Student: How can a nanobody grip a site where acidic side chains lie beside greasy ones, across both strands and helices? It has to cover hydrocarbon without leaving polar groups short of partners. The target is Coenzyme PQQ synthesis D from Caldicellulosiruptor.

Target sequence: MFKKNEFINVRQETEEEYIFFNTKTGETFLLNDIGYIIFECALKSMSMSDLVKNVCQKTNDDIEVANKTIENFIKILLEKNILIQGDTKE

Starting nanobody: QVQLQESGGGLVQAGGSLRLSCAASGTVSSIIKMGWYRQAPGKERELVAGIKSDGRTNYADSVKSRFTISRDNAKNTVYLQMNSLKPEDTAVYYCAADTNRFRPLPYWGQGTQVTVSS

A model of the two together, with the target as the first chain:
């Protein structure tokens, strides 16, 4: 559904901090552990509903509470070119 | 929105000390942790020190025992006391702040230059 931008390098700094570095633009992004879970689930999920389910299962959050926040964060990851839309939509 | 302003950088001789400040403004009650990162020319930005709202701190191995991060909650300001400075500490130092566990992109300051001469 989504894939990682090939120019993004990911490094874990601490248990709760991940640095995403765009080797093409020099931009640096910091994701916390929840942001990293959303990123990883986005790479593995076949639909947005599965993505939200998988994230909430890992974070122990209620799907109905977290759904919009997760969807909005995926849009930010796309806007920042951390994620790229894959061959299959959703 | 949160705005961060770093200050306190400059030129210092090796073995010297500097104290960096990062003042936060805006919706500061939402900040859950703040930290200092640095970026030397040709290198990726790296963690230097972090401090959480509960007071827990963490440090990069290269700066442990020499640098101390602290916070003044009344002023919404985080400090980095840098002692025993070495030429390899030369970098632009950036302040960062996280606000929400589901807002994983932090706010960054504009950076302050620290130059350590031998």
């Amino acid at each position: 559904m989504f894939k990682k931008n090939e120019f993004i390098n990911v490094r874990q700094e601490t248990e709760e901090e991940y640095i995403f570095f765009n080797t093409k633009t020099g931009e640096t992004f910091l994701l916390n552990d929840i942001g990293y879970i959303i990123f990883e689930c986005a790479l593995k999920s076949m639909s947005m509903s599965d993505l939200v389910k998988n994230v909430c299962q890992k974070t122990n959050d209620d799907i109905e509470v977290a759904n919009k926040t997760i969807e909005n964060f995926i849009k930010i990851l796309l806007e920042k070119n951390i994620l790229i839309q894959g061959d299959t939509k959703e | 929105q949160v705005q961060l302003q770093e200050s306190g950088g400059g030129l210092v001789q090796a073995g010297g000390s500097l104290r960096l400040s990062c003042a936060a403004s805006g919706t500061v009650s939402s900040i859950i942790k703040m930290g200092w990162y640095r970026q030397a020319p040709g290198k990726e930005r790296e963690l230097v020190a972090g401090i959480k709202s509960d007071g827990r701190t963490n440090y990069a191995d290269s700066v442990k025992s020499r640098f101390t991060i602290s916070r003044d909650n009344a002023k919404n300001t985080v400090y980095l006391q840098m002692n025993s400075l070495k030429p390899e500490d030369t970098a632009v130092y950036y302040c960062a702040a996280d606000t929400n566990r589901f807002r994983p992109l932090p706010y960054w300051g504009q950076g302050t230059q620290v130059t350590v001469s031998s």

Tutor: Every verdict on binding here comes from scoring interfaces in predicted structures, so neither structures nor outcomes are measured. Numbering runs sequentially along each chain, with no antibody scheme. Residues are the nanobody's unless I assign them to the target.

Student: The first step puts serine in place of Arg56 in CDR2, with leucine in place of Asp98 and tyrosine in place of Phe102 in CDR3. What happens?

Tutor: Predicted binding is about unchanged, so the starting design stays. Of the original three, only Phe102 has steady contacts, against target Ile34, Asp61 and Thr69. The variant cannot be placed reliably, so its contacts offer no explanation.

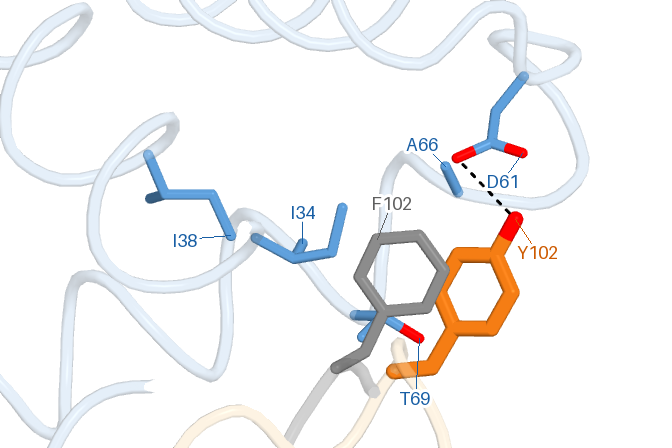
Tyrosine (orange) in place of Phe102 (gray), with target Ile34, Asp61 and Thr69 in blue. Here and below, any dashes link polar atoms that lie close in one sampled model; some don't hold up in repeat predictions, and the text doesn't count them.

Student: What about tyrosine in place of Pro106, in CDR3?

Tutor: That is predicted to boost binding greatly, giving a new best design so far. Proline only rests on target Leu30. Tyrosine lies against target Glu17, Leu30, Leu31 and Asn32, hydrogen-bonds to that glutamate, and pairs backbone to backbone with target Leu30. Nearby, Trp108 gains a bond to the backbone of target Thr28. The likely advantage is twofold: a broad ring with a polar tip, and a backbone NH, which proline lacks, to offer the strand.

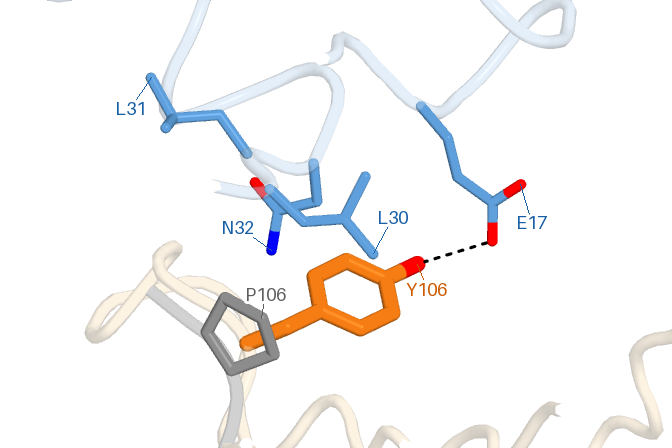
Tyrosine in place of Pro106, with target Glu17, Leu30, Leu31 and Asn32.

Student: And next door, proline in place of Leu105?

Tutor: The swap is predicted to diminish binding sharply and is dropped. Leucine reaches target Phe29, Leu31 and Phe73, whereas proline keeps only the leucine contact. Pro104 also loses its backbone bond to target Asn32, suggesting that a second rigid ring distorts the loop.

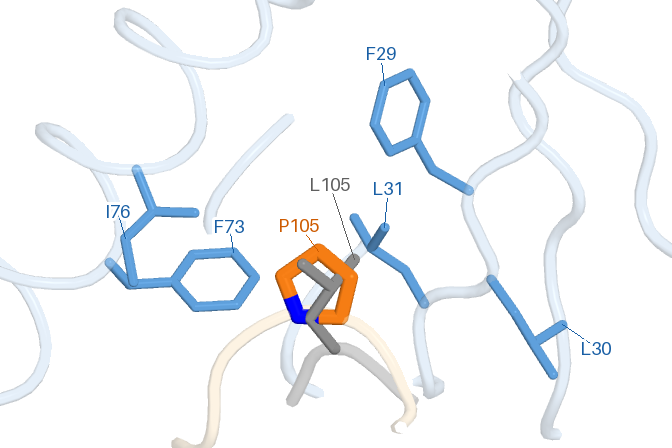
Proline in place of Leu105, with target Phe29, Leu31 and Phe73.

Student: How does arginine in place of Pro104 fare?

Tutor: It leaves predicted binding much the same, and proline stays. Arginine preserves the backbone bond to target Asn32 and the contacts with target Ile34, Gly35 and Phe73. It also reaches target Ile38 and bonds to the backbone of target Thr69, so extra contacts need not bring a gain.

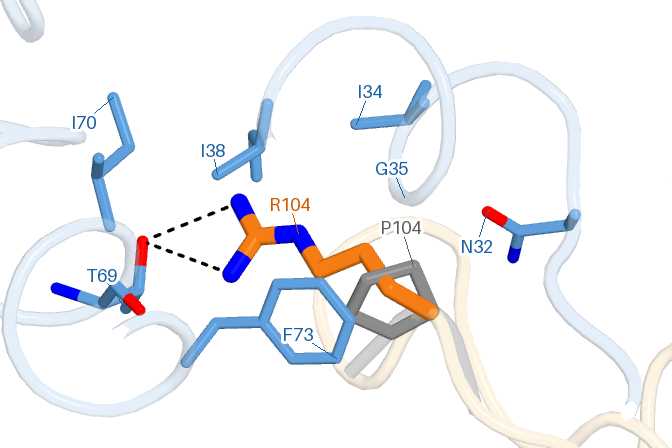
Arginine in place of Pro104, with target Asn32, Ile38, Thr69 and Phe73.

Student: Take leucine in place of Asp98 with serine in place of Asn100, both in CDR3.

Tutor: Together they are predicted to boost binding, and both carry forward. Leucine still leans on target Asn32 but gives up aspartate's hydrogen bond to it. Serine grazes the same residue, where Asn100 has no steady partner. Shedding a negative charge near an acidic surface may help, but neither swap is isolated.

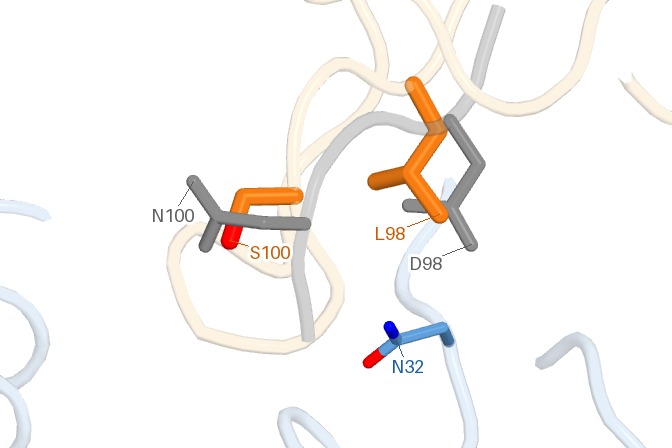
Leucine in place of Asp98 and serine in place of Asn100, with target Asn32.

Student: What follows from alanine in place of Pro104 and isoleucine in place of Tyr106?

Tutor: Predicted binding is greatly diminished, so neither is kept. The old pair makes backbone bonds to target Asn32 and Leu30, while the variant has no dependable modelled arrangement. Isoleucine's side chain cannot supply tyrosine's bond to target Glu17, which may be part of the cost.

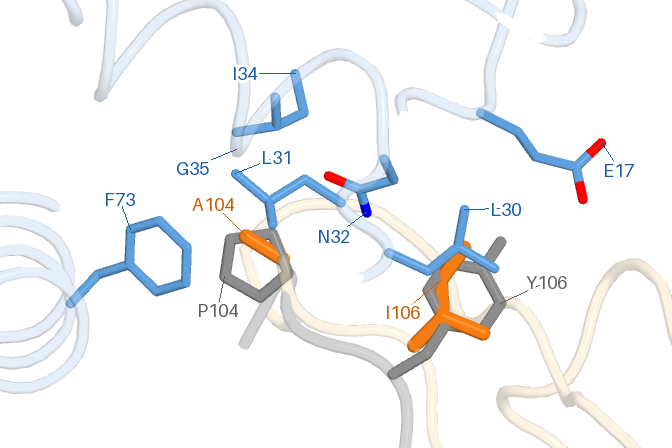
Alanine in place of Pro104 and isoleucine in place of Tyr106, with target Glu17, Leu30 and Asn32.

Student: And asparagine in place of Lys52 in CDR2, threonine in place of Phe102, and phenylalanine in place of Leu105?

Tutor: Binding is predicted to hold roughly level, and the best design so far stands. Phe105 extends leucine's reach to target Phe73, Ile76, Leu77, Lys80 and Ile82. However, Lys52's salt bridge to target Glu16 disappears, and Thr102 only skims the region around target Thr69 that the old ring covers. Gains and losses may cancel.

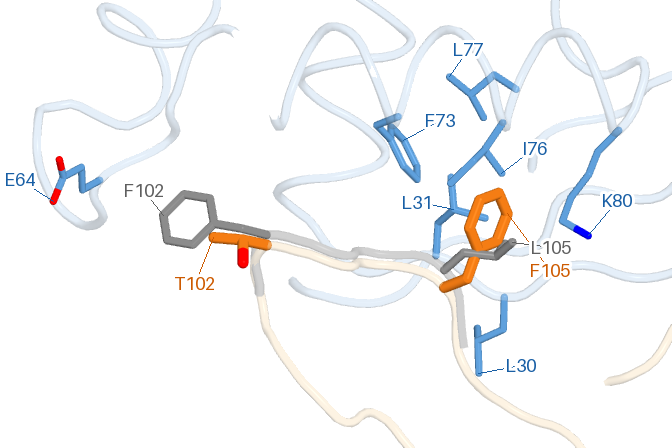
Phenylalanine in place of Leu105 and threonine in place of Phe102, with target Glu64, Phe73 and Ile76.

Student: Suppose we have tyrosine in place of Leu98 and lysine in place of Leu105.

Tutor: This step is predicted to diminish binding severely, and both leucines remain. Leu98 touches target Asn32, and Leu105 sits against target Phe29 and Leu31. The variant's placement is uncertain, though a charge in that oily patch is a plausible liability.

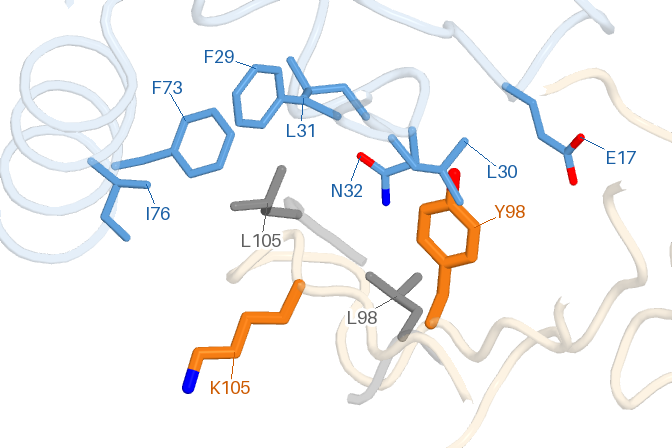
Lysine in place of Leu105 and tyrosine in place of Leu98, with target Phe29, Leu31 and Asn32.

Student: What of alanine in place of Lys33 in CDR1, plus threonine in place of Ser100?

Tutor: They are predicted to diminish binding steeply and are discarded. Alanine forfeits the salt bridge to target Glu17, and threonine loses serine's faint touch on target Asn32. The missing charge pair seems the likelier cause, although the swaps come together.

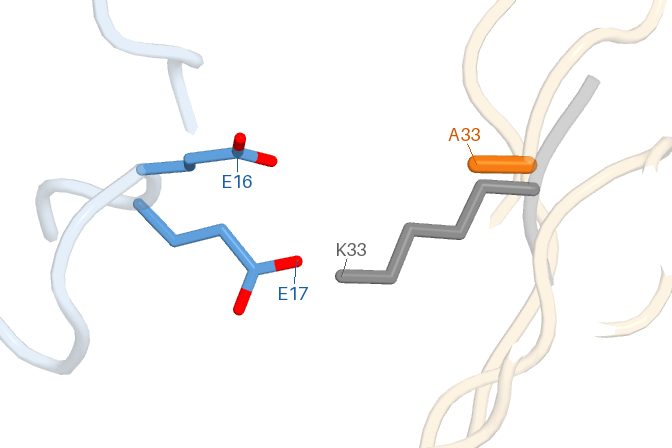
Alanine in place of Lys33, with target Glu16 and Glu17.

Student: How about glycine in place of Ser29 in CDR1, isoleucine in place of Asn58 in CDR2, and tyrosine in place of Phe102?

Tutor: A boost to binding is predicted, and all three join the best design so far. Isoleucine settles against target Thr14, which asparagine only brushes. Tyrosine keeps a ring against target Asp61, adds a hydrogen bond to it, and touches target Ile34. Position 29 has no steady contact either way. Elsewhere, Lys33 gains a salt bridge to target Glu16 while Arg101 loses one to target Asp61. The credit cannot be divided among the swaps.

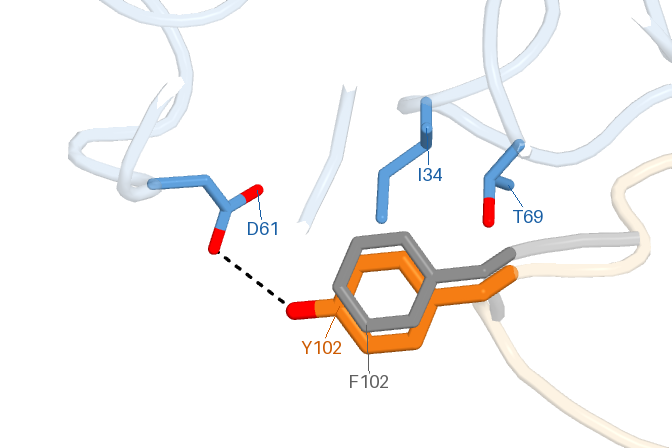
Tyrosine in place of Phe102, with target Ile34, Asp61 and Thr69.

Student: And isoleucine in place of Ser30 with valine in place of Ile31, in CDR1?

Tutor: No real change in binding is predicted, and neither is adopted. These positions make no lasting contact with the target before or after.

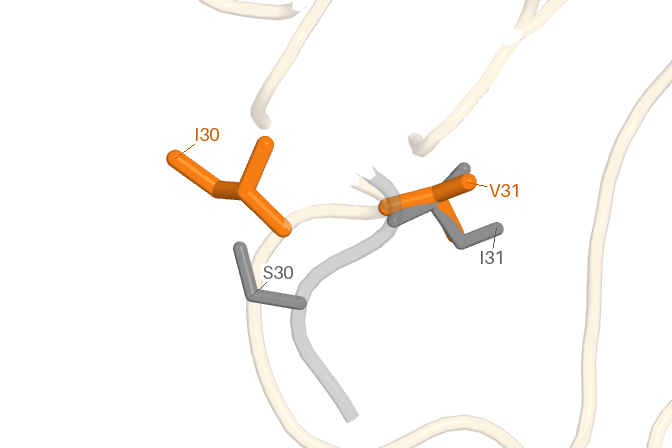
Isoleucine in place of Ser30 and valine in place of Ile31, with no target residue near enough to draw.

Student: Back in CDR3, what do valine in place of Ala96 and threonine in place of Pro104 do?

Tutor: The pair is predicted to diminish binding and is set aside. Valine meets target Leu30 more fully than alanine does. Threonine, however, loses proline's backbone bond to target Asn32 and its close fit against target Gly35 and Phe73, which may outweigh that.

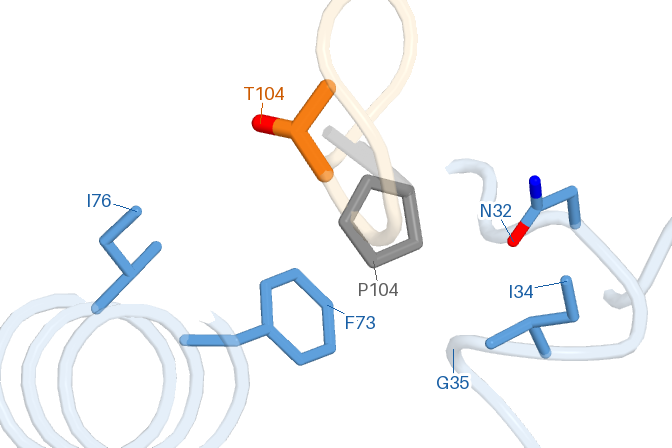
Threonine in place of Pro104, with target Asn32, Gly35 and Phe73.

Student: Consider asparagine in place of Leu98 and leucine in place of Thr99.

Tutor: These are predicted to boost binding, making this the best design so far. Asn98 hydrogen-bonds to target Asn32, where leucine simply rests against it, and framework Tyr37 gains a bond to target Glu17. A neutral amide may supply aspartate's earlier bond without its charge. Neither residue at 99 steadily touches the target, but an indirect contribution remains possible.

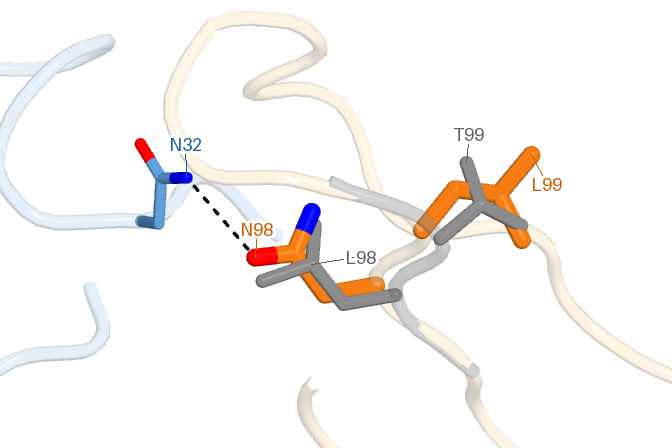
Asparagine in place of Leu98 and leucine in place of Thr99, with target Asn32.

Student: Then threonine in place of Asn98, alone?

Tutor: Predicted binding is diminished, so asparagine stays. The bond to target Asn32 vanishes, perhaps because threonine's polar group has less reach. Tyr102 also lets go of target Asp61 and Thr69, suggesting that position 98 influences how the loop sits.

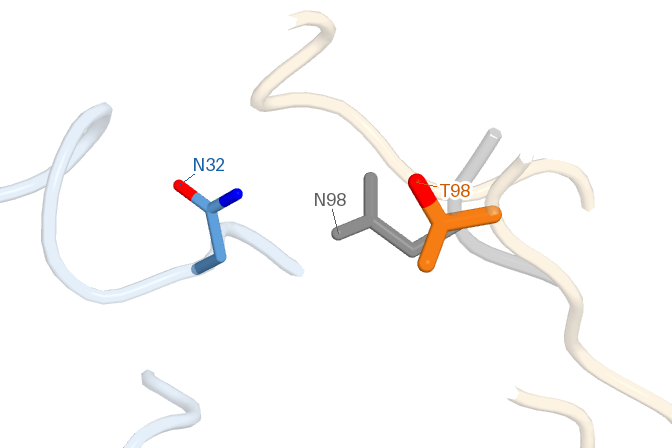
Threonine in place of Asn98, with target Asn32.

Student: What happens with tyrosine in place of Lys33 and valine in place of Pro104?

Tutor: The combination is predicted to diminish binding greatly and is not kept. Tyrosine hydrogen-bonds to target Glu17 but gives up lysine's salt bridges to target Glu16 and Glu17. Valine retains proline's backbone bond and contacts, which points toward the lost charge, although Asn98's bond to target Asn32 also goes.

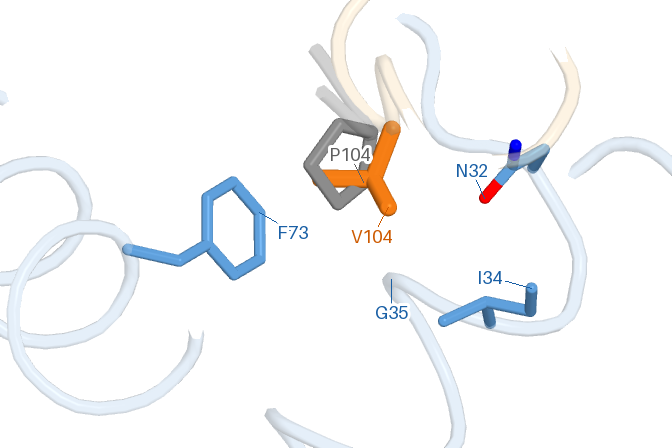
Valine in place of Pro104, with target Asn32, Ile34, Gly35 and Phe73.

Student: And glycine in place of Ile58, leucine in place of Arg101, and leucine in place of Pro104?

Tutor: They are predicted to diminish binding heavily, and none carries forward. Glycine loses the contact with target Thr14. Leu101 loses arginine's backbone-mediated bond with target Asn32 and its contact with target Ile34, while Asn98 and Tyr102 shed hydrogen bonds too. Leu104 keeps proline's contacts, so the other swaps look more suspect, without proof.

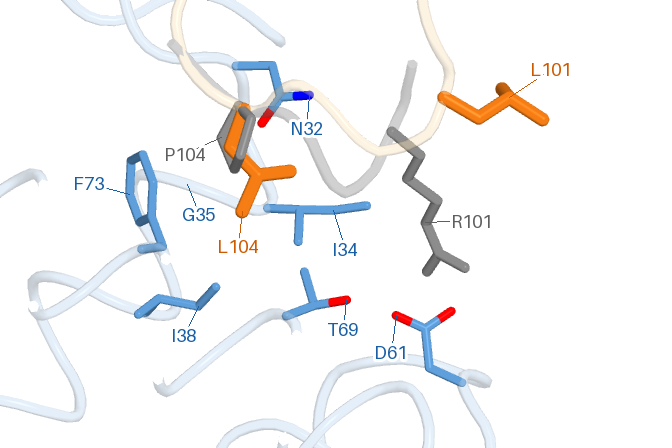
Leucine in place of both Pro104 and Arg101, with target Asn32, Ile34, Asp61 and Phe73.

Student: Which design comes out best overall?

Tutor: The one carrying Gly29, Ile58, Asn98, Leu99, Ser100, Tyr102 and Tyr106. Together these swaps are predicted to boost binding greatly over the start, and the interface is modelled with confidence.

Final nanobody: QVQLQESGGGLVQAGGSLRLSCAASGTVGSIIKMGWYRQAPGKERELVAGIKSDGRTIYADSVKSRFTISRDNAKNTVYLQMNSLKPEDTAVYYCAANLSRYRPLYYWGQGTQVTVSS

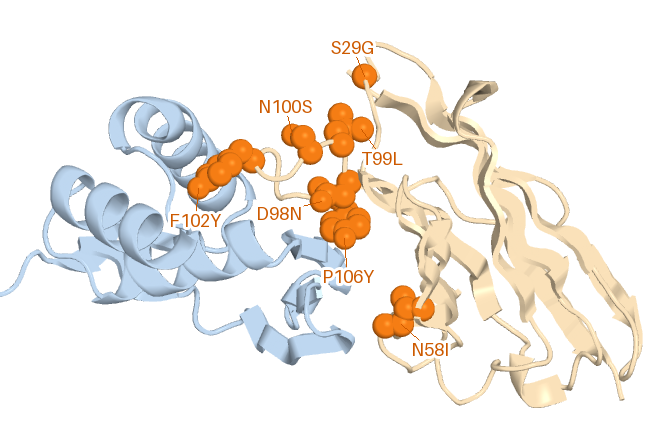
The whole final complex, with the target pale blue, the nanobody pale orange, and side chains that differ from the start as orange spheres.

Student: So what does this target want from a binder?

Tutor: The predictions favor a CDR3 that makes backbone bonds to target Leu30 and Asn32. Tyrosine at 106 has the clearest support, combining that pairing with broad packing and a bond to target Glu17. Position 104 should keep its backbone bond, as proline does and arginine does about equally well. Position 105 suits a sizeable hydrophobic side chain, such as leucine, beside target Phe29, and asparagine at 98 is preferred over threonine for meeting target Asn32.

With less certainty, because the swaps come in groups, the predictions favor lysine at 33 facing target Glu16 and Glu17, isoleucine at 58 on target Thr14, arginine at 101 beside target Ile34, and tyrosine at 102 bonding to target Asp61. Framework Tyr37, Glu44, Arg45, Leu47 and Trp108 also carry the interface but are never varied.

They argue against proline at 105 or 106 and, more tentatively, against a charge at 105 or the loss of the positive charge at 33. Alanine, threonine, valine and leucine at 104 appear only in losing combinations, so they call for caution too.